How does a binder grip a surface with so few side chains to hold? This site, on a Methylobacterium protein of unassigned function, is rich in glycine, alanine and serine, so much of what its strands and loops offer is backbone: flat peptide groups with polar edges.

The target, possibly one domain of the protein: MCHRLQILIALTLFAFPVQAAGPGRQATGIFERKEDGYEQGVVVKASGASGYVAEFSVGSRGCGGGVTMKGRSTGPRTILFSKTENGQTCRIMARYSPDLRSVALEEDGCLAWHGASCEFQGTLTRKGR

The starting binder, a nanobody: AVQLQASGGGFVQPGGSLRLSCAASGFTFPILEMGWFRQAPGKEREFVSAINLIRGRTYYADSVKGRFTISRDNSKNTVYLQMNSLRAEDTATYYCAALVRPSSGLFGFQYYWGQGTQVTVSS

Here is the predicted structure of the unmutated complex.
């Protein structure tokens, strides 16, 4: 008498998150915008194997701010930076131009890190090469 | 001894009004802007309103535009938040904040925070 062991293999499909390809090391550098007494800046550095750290700044005669944030790529030319402090989360989406010589910044929730009459949001151009 | 003294919170029915005050003292640097943030239990702290003390421009979160008015006294030491047409979702601890430049340079800004004052809107 041969016992047949029936093995029911339930194939569960696990959806692994696809890590978005990022802009690489060329995303790093100093980017700025200067307009008539209004200045914005970001210094982007690599952090670990696949992350970034950025220091954002804004300044004018009557307003200013700054924040240092960690970032991860969200697409070929996009990095999402975020920081949570005192129950508030600042997010900055960095969208690079195709040649990586400029970056468009969009912010959400960052008003604890700058005054209301200025903003990190804007399009900044690479300083130097 | 830098202080931001917030007052004027309380209990009010929907549709009612409250006026918050924030008095600044002990600052040795010019205050560039004063404003209000709020935080409800289990929610993130959010911007409500601000006034730039250099130029007098006012700013409002979309959720409070047309209902809240920020103003300042003539000395620029005290700001007020007039809150009209209050709703249940306005229930929060309200924090006064002041933006100053304590160091030289364009980017040496720092926020100071007051203690919160509770606003409760309930029928």
């Amino acid at each position: 008498m041969c016992h047949r062991l029936q093995i029911l293999i339930a194939l569960t499909l696990f959806a692994f998150p696809v890590q978005a390809a990022g802009p690489g090391r060329q995303a790093t550098g100093i980017f700025e915008r200067k307009e008539d007494g209004y200045e914005q800046g970001v210094v982007v550095k690599a952090s670990g194997a696949s992350g970034y750290v950025a220091e954002f700044s804004v300044g004018s005669r009557g307003c200013g701010g700054g924040v240092t944030m960690k970032g991860r790529s969200t697409g070929p030319r996009t990095i999402l930076f975020s920081k949570t402090e005192n129950g508030q989360t600042c997010r900055i989406m960095a969208r690079y131009s195709p040649d990586l010589r400029s970056v468009a910044l969009e912010e959400d929730g960052c008003l604890a890190w700058h005054g209301a009459s200025c903003e990190f949001q804007g399009t900044l151009t690479r300083k130097g090469r | 001894a830098v202080q931001l003294q917030a007052s004027g919170g309380g209990f009010v029915q929907p549709g009612g009004s409250l006026r918050l005050s924030c008095a600044a003292s002990g600052f040795t640097f010019p205050i560039l802007e004063m404003g209000w943030f709020r935080q409800a239990p289990g929610k993130e702290r959010e911007f409500v309103s601000a006034i730039n003390l250099i130029r007098g421009r006012t700013y409002y979160a979309d959720s409070v535009k047309g209902r809240f008015t920020i103003s300042r006294d003539n000395s620029k030491n005290t700001v007020y938040l007039q809150m009209n047409s209050l709703r249940a979702e306005d229930t929060a601890t309200y924090y006064c904040a002041a933006l100053v430049r304590p160091s030289s340079g364009l980017f040496g800004f720092q926020y100071y925070w007051g203690q919160g004052t509770q606003v409760t809107v309930s029928s």

All structures here are computed, and every verdict on binding is a prediction from a modelled interface, with nothing measured. Numbering runs sequentially along each chain, and CDR1 to CDR3 are the nanobody's variable loops. Each mutant is built on and compared with the incumbent, the best design so far.

## Mutant 1: N52->L

Problem: Can leucine stand in for the similarly sized N52 in CDR2?

Solution: N52->L gives a far poorer predicted binder. N52 hydrogen-bonds to target S117 and the backbone of target G62, which leucine's side chain cannot do. That probably explains the loss, although the mutant has no reliable modelled placement.

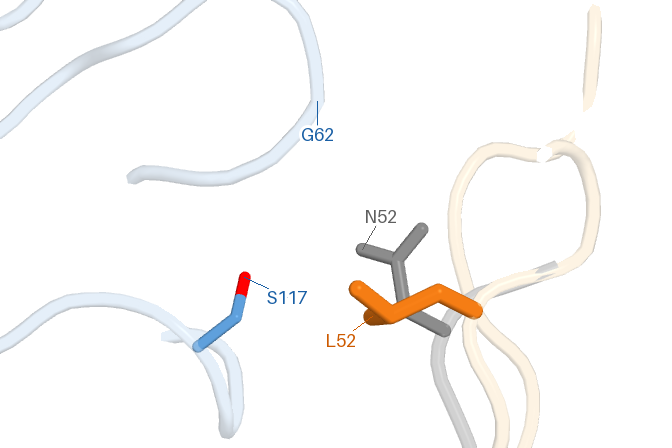
N52->L beside target G62 and S117, with the old side chain gray, the new one orange and target residues blue. Throughout, dashed lines are the polar contacts of just the one model drawn; a bond that most other predictions lack is treated as absent in the text.

## Mutant 2: L106->R and F107->G

Problem: What happens when two hydrophobic CDR3 residues become arginine and glycine?

Solution: Predicted binding is improved, and this becomes the incumbent. L106 lay against target E39 and G59, and F107 against target S57, V58 and G59. Now R106 touches target S57 and G107 makes no lasting contact. These sparser contacts do not explain the gain.

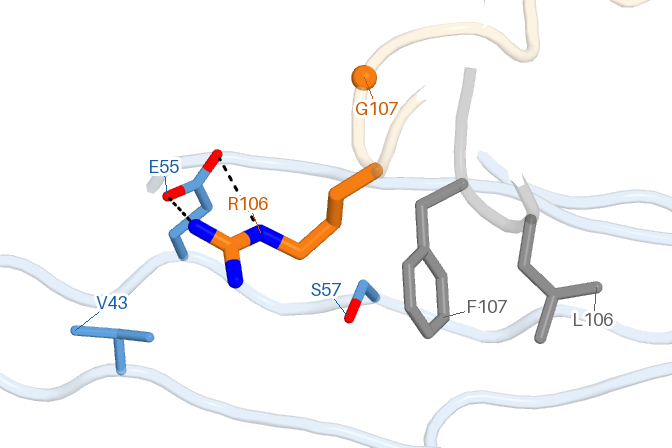
L106->R and F107->G near target V43, E55 and S57, with the old binder overlaid on the new pose.

## Mutant 3: L99->I and F109->Y

Problem: How does CDR3 take a leucine isomer and an added hydroxyl?

Solution: The pair is expected to hurt. Binder position 99 only grazes the target either way. F109 rests on target C63 and G64, and tyrosine adds target G59, G65 and a hydrogen bond to the C63 backbone. However, binder L32 and E33 lose their packing against target G62 and A116, which may outweigh those additions.

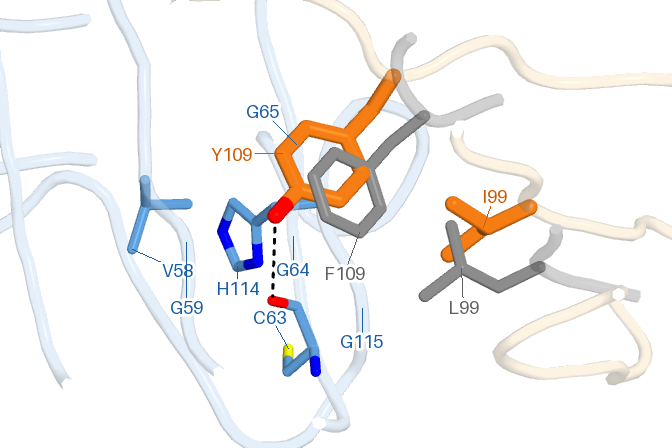
L99->I and F109->Y with target G59, C63 to G65, H114 and G115.

## Mutant 4: F109->N

Problem: Does a small amide suit binder position 109?

Solution: F109->N is predicted to impair binding severely. Asparagine leaves target C63 and G64 for target W113, and binder R106 loses target S57. Glycine leaves the backbone accessible, and a broad ring probably covers it much better than a short polar group.

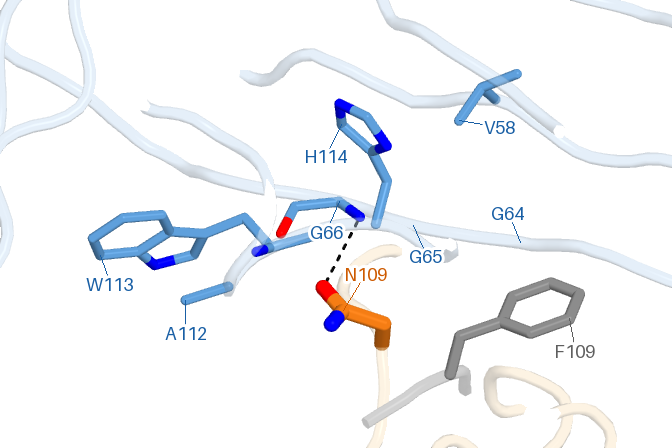
F109->N with target V58, G64 to G66 and A112 to H114.

## Mutant 5: Y59->N and L99->F

Problem: What if CDR2 gives up a ring while CDR3 acquires one?

Solution: The predicted effect is strongly negative. Binder Y59 covered target A116 and S117, while L99 skimmed target C63, G64 and G115. The mutant cannot be placed with confidence, so lost cover at 59 and crowding at 99 are only possibilities.

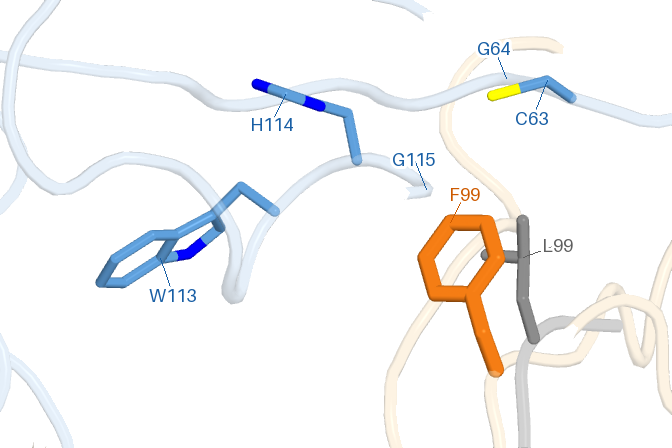
L99->F with target C63, G64 and W113 to G115.

## Mutant 6: L32->N and N52->Q

Problem: How do a new amide in CDR1 and a longer one in CDR2 fare?

Solution: Predicted binding is reduced. Binder N32 touches target G62 as leucine did. Q52 keeps the hydrogen bond to target S117 but loses the one to the G62 backbone, suggesting that asparagine's length suits this bridge, though either substitution could be responsible.

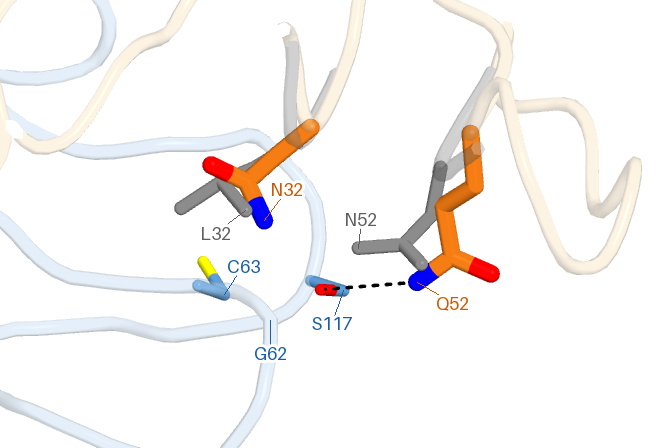
L32->N and N52->Q with target G62, C63 and S117.

## Mutant 7: L99->Q and Y111->W

Problem: What do a polar side chain and a larger ring do in CDR3?

Solution: They make a much poorer predicted binder. Q99 gains a hydrogen bond to the target G64 backbone, and W111 keeps tyrosine's contacts with target A112 and H114. But binder W113 loses target A112, and binder R106 loses target S57. The larger ring may displace its neighbours, or burying glutamine may cost more than its bond repays.

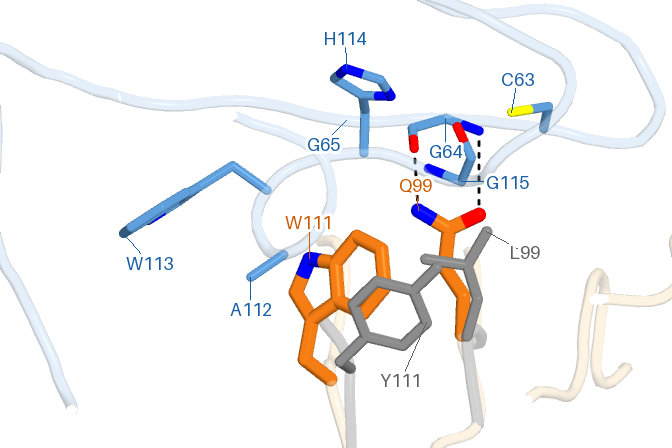
L99->Q and Y111->W with target C63 to G65 and A112 to G115.

## Mutant 8: Y111->F

Problem: What follows from removing just the hydroxyl of binder Y111?

Solution: Y111->F is predicted to improve binding and is carried forward. The ring retains target A112 and H114 and adds target W113. Without a hydroxyl to accommodate, it may settle more closely against this loop.

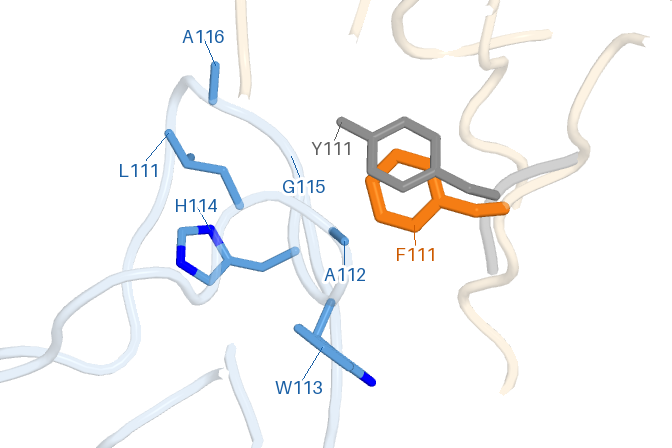
Y111->F beside target L111 to A116.

## Mutant 9: N52->L and L99->G

Problem: How does leucine at binder position 52 behave alongside glycine at 99?

Solution: Predicted binding is sharply reduced. L52 loses both hydrogen bonds and merely brushes target S117, while G99 gives up leucine's light contacts. Binder L32, E33 and F109 each lose some packing, and binder R55 nears the like-charged target R61. New hydrogen bonds from binder R101 to the target backbone apparently cannot compensate.

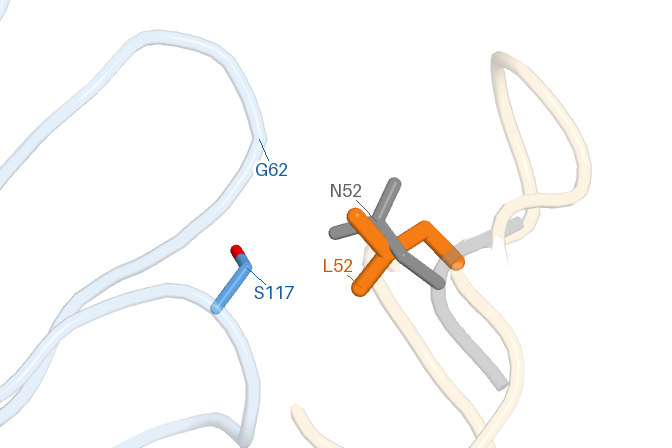
N52->L with target G62 and S117.

## Mutant 10: R106->L

Problem: Does returning leucine to binder position 106 matter?

Solution: Predicted binding is essentially unchanged, so the incumbent keeps R106. Arginine has no stable contact in that design, whereas leucine lies across target E39 and S57 to G59. Extra contact evidently need not help. This also points to F107->G as the likely source of mutant 2's gain.

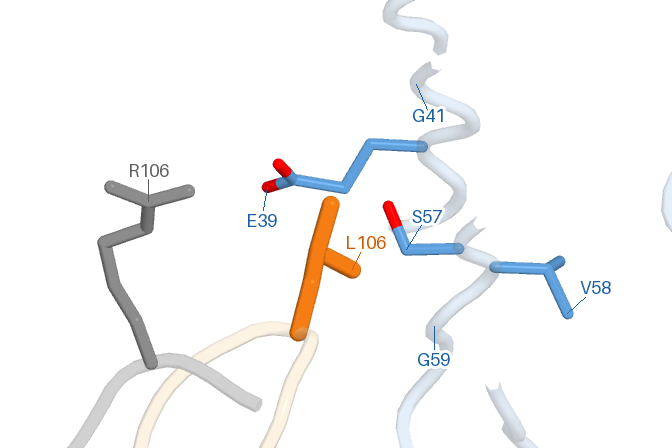
R106->L near target E39 and S57 to G59, with the old binder overlaid on the new pose.

## Mutant 11: A50->K and Y59->P

Problem: What do lysine and proline bring to CDR2?

Solution: Together they are expected to hurt badly, and no dependable pose emerges. Binder A50 grazed target A116, while Y59 covered target A116 and S117. Lysine may force charge into a tight space, and proline removes the aromatic ring and may distort the strand.

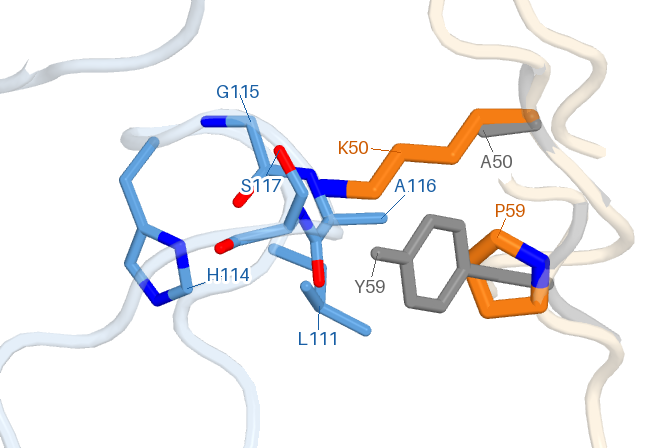
A50->K and Y59->P near target L111 and H114 to S117, with the mutant overlaid on the earlier pose.

## Mutant 12: F109->M and F111->Y

Problem: Can methionine and tyrosine replace the two CDR3 phenylalanines?

Solution: This mutant is a far poorer predicted binder. M109 keeps target G64 and G65 but loses G59 and C63. Y111 hydrogen-bonds to the target H114 backbone, yet packs only against target A112, giving up its fit to target W113 and H114. Reduced cover at both positions plausibly outweighs the bond.

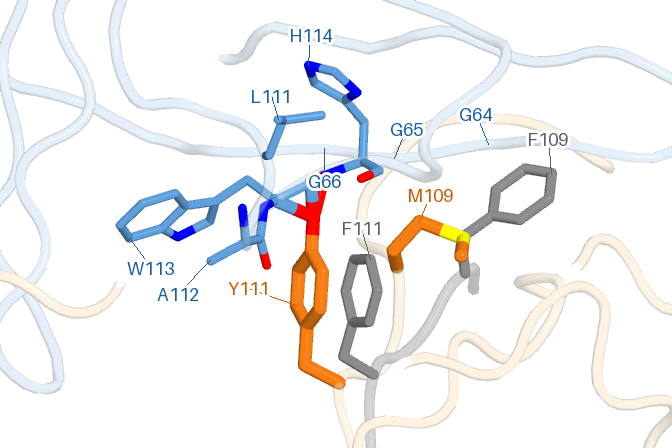
F109->M and F111->Y with target G64 to G66 and L111 to H114.

## Mutant 13: Y59->D

Problem: How does aspartate serve at binder position 59?

Solution: Y59->D has a strongly negative predicted effect. Tyrosine lay over target A116 and S117, and the mutant yields no trustworthy pose. This lone substitution shows that the position matters, probably because a short, charged group cannot replace the ring's flat surface.

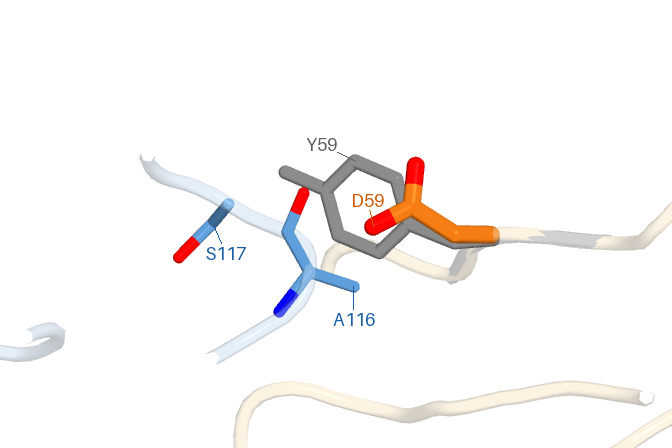
Y59->D near target A116 and S117, with the mutant overlaid on the earlier pose.

## Mutant 14: L99->Y and F111->L

Problem: What if CDR3 carries a ring at 99 instead of 111?

Solution: The exchange is predicted to impair binding greatly. Y99 presses against target H114 and G115 and hydrogen-bonds to the backbone of target L111. Binder L111, however, keeps only target A112, losing target W113 and H114. The new ring seems unable to substitute for the old one.

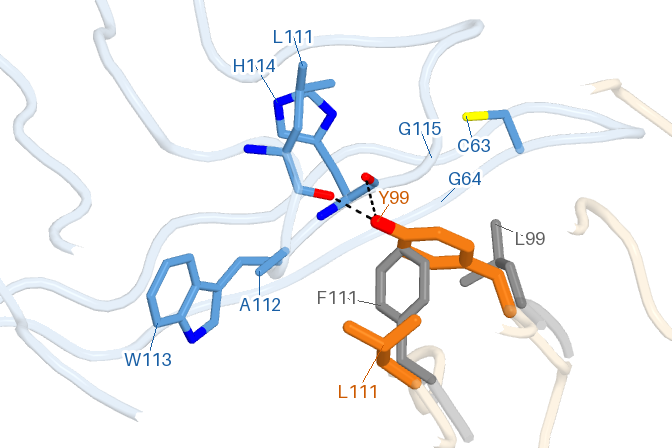
L99->Y and F111->L with target C63, G64 and L111 to G115.

## Mutant 15: R55->D and R106->L

Problem: What does a CDR2 charge reversal do alongside leucine at 106?

Solution: The result is a better predicted binder, and both substitutions join the incumbent. L106 again covers target E39 and S57 to G59, but it was neutral alone, which implicates R55->D. Neither residue at 55 holds a steady contact. Relief of repulsion from target R61 is a plausible, unproven reason.

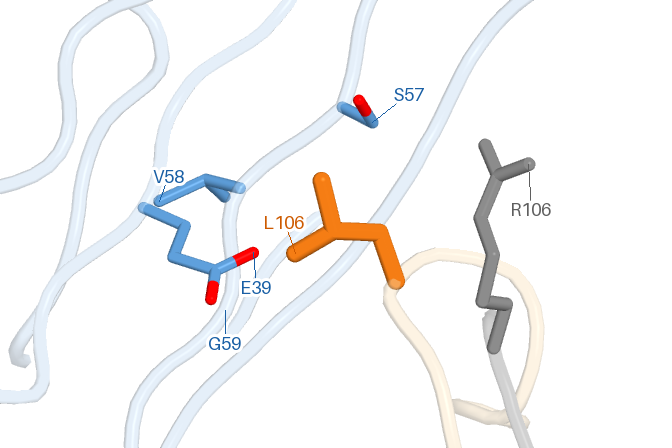
R106->L with target E39 and S57 to G59, the old binder overlaid on the new pose.

## Mutant 16: R101->P and L106->D

Problem: How does CDR3 respond to proline and aspartate?

Solution: Predicted binding is about the same, and the incumbent stays. R101 only brushed target S60, and proline makes no stable contact. D106 gives up all of leucine's packing, and binder F109 loses target G59, suggesting that this edge of the interface contributes little.

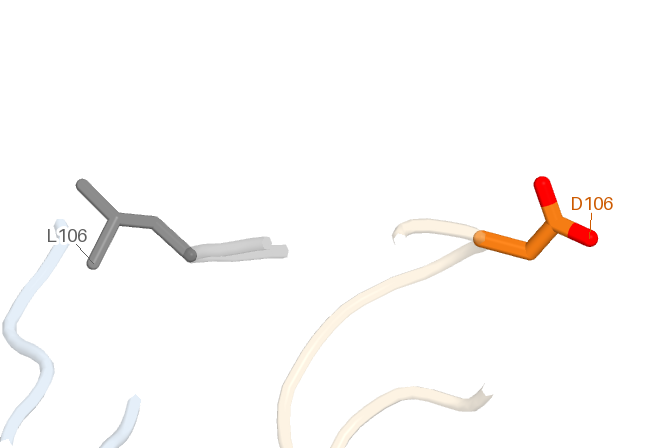
L106->D with the old binder overlaid on the new pose and no target residue near enough to draw.

## What this target wants

The best design is mutant 15, a far better predicted binder than the start, with a confidently modelled interface. Its net substitutions are R55->D, F107->G and Y111->F.

Its sequence: AVQLQASGGGFVQPGGSLRLSCAASGFTFPILEMGWFRQAPGKEREFVSAINLIDGRTYYADSVKGRFTISRDNSKNTVYLQMNSLRAEDTATYYCAALVRPSSGLGGFQFYWGQGTQVTVSS

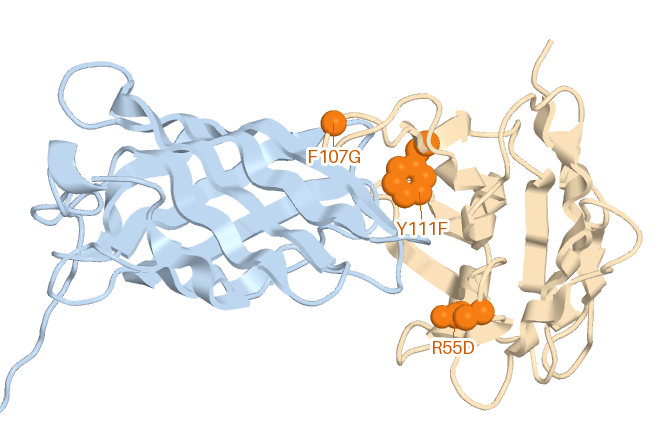
The final complex, with the target pale blue, the binder pale orange and side chains that differ from the start as orange spheres.

The predictions favor aromatic rings laid over small residues and backbone: binder Y59 on target A116 and S117, F109 on target G59, C63 and G64, and F111 on target A112 to H114. They also favor a short amide at binder 52, bridging target G62 and S117.

Around this core, binder L32 and I54 touch target G62, and E33 hydrogen-bonds to the target A116 backbone. The nanobody's framework adds F37, F47 and W113 around target L111, A112 and A116, while its E44 and R45 hydrogen-bond to target T89 and G87. None of these is tested alone.

At the margins, the predictions favor glycine over phenylalanine at binder 107 and aspartate over arginine at 55, while 106 is tolerant. Leucine is the cautious choice at 99, though every alternative came with a second substitution. They disfavor replacing the core rings with smaller side chains, making position 52 hydrophobic, and accepting a new hydrogen bond at the cost of core packing.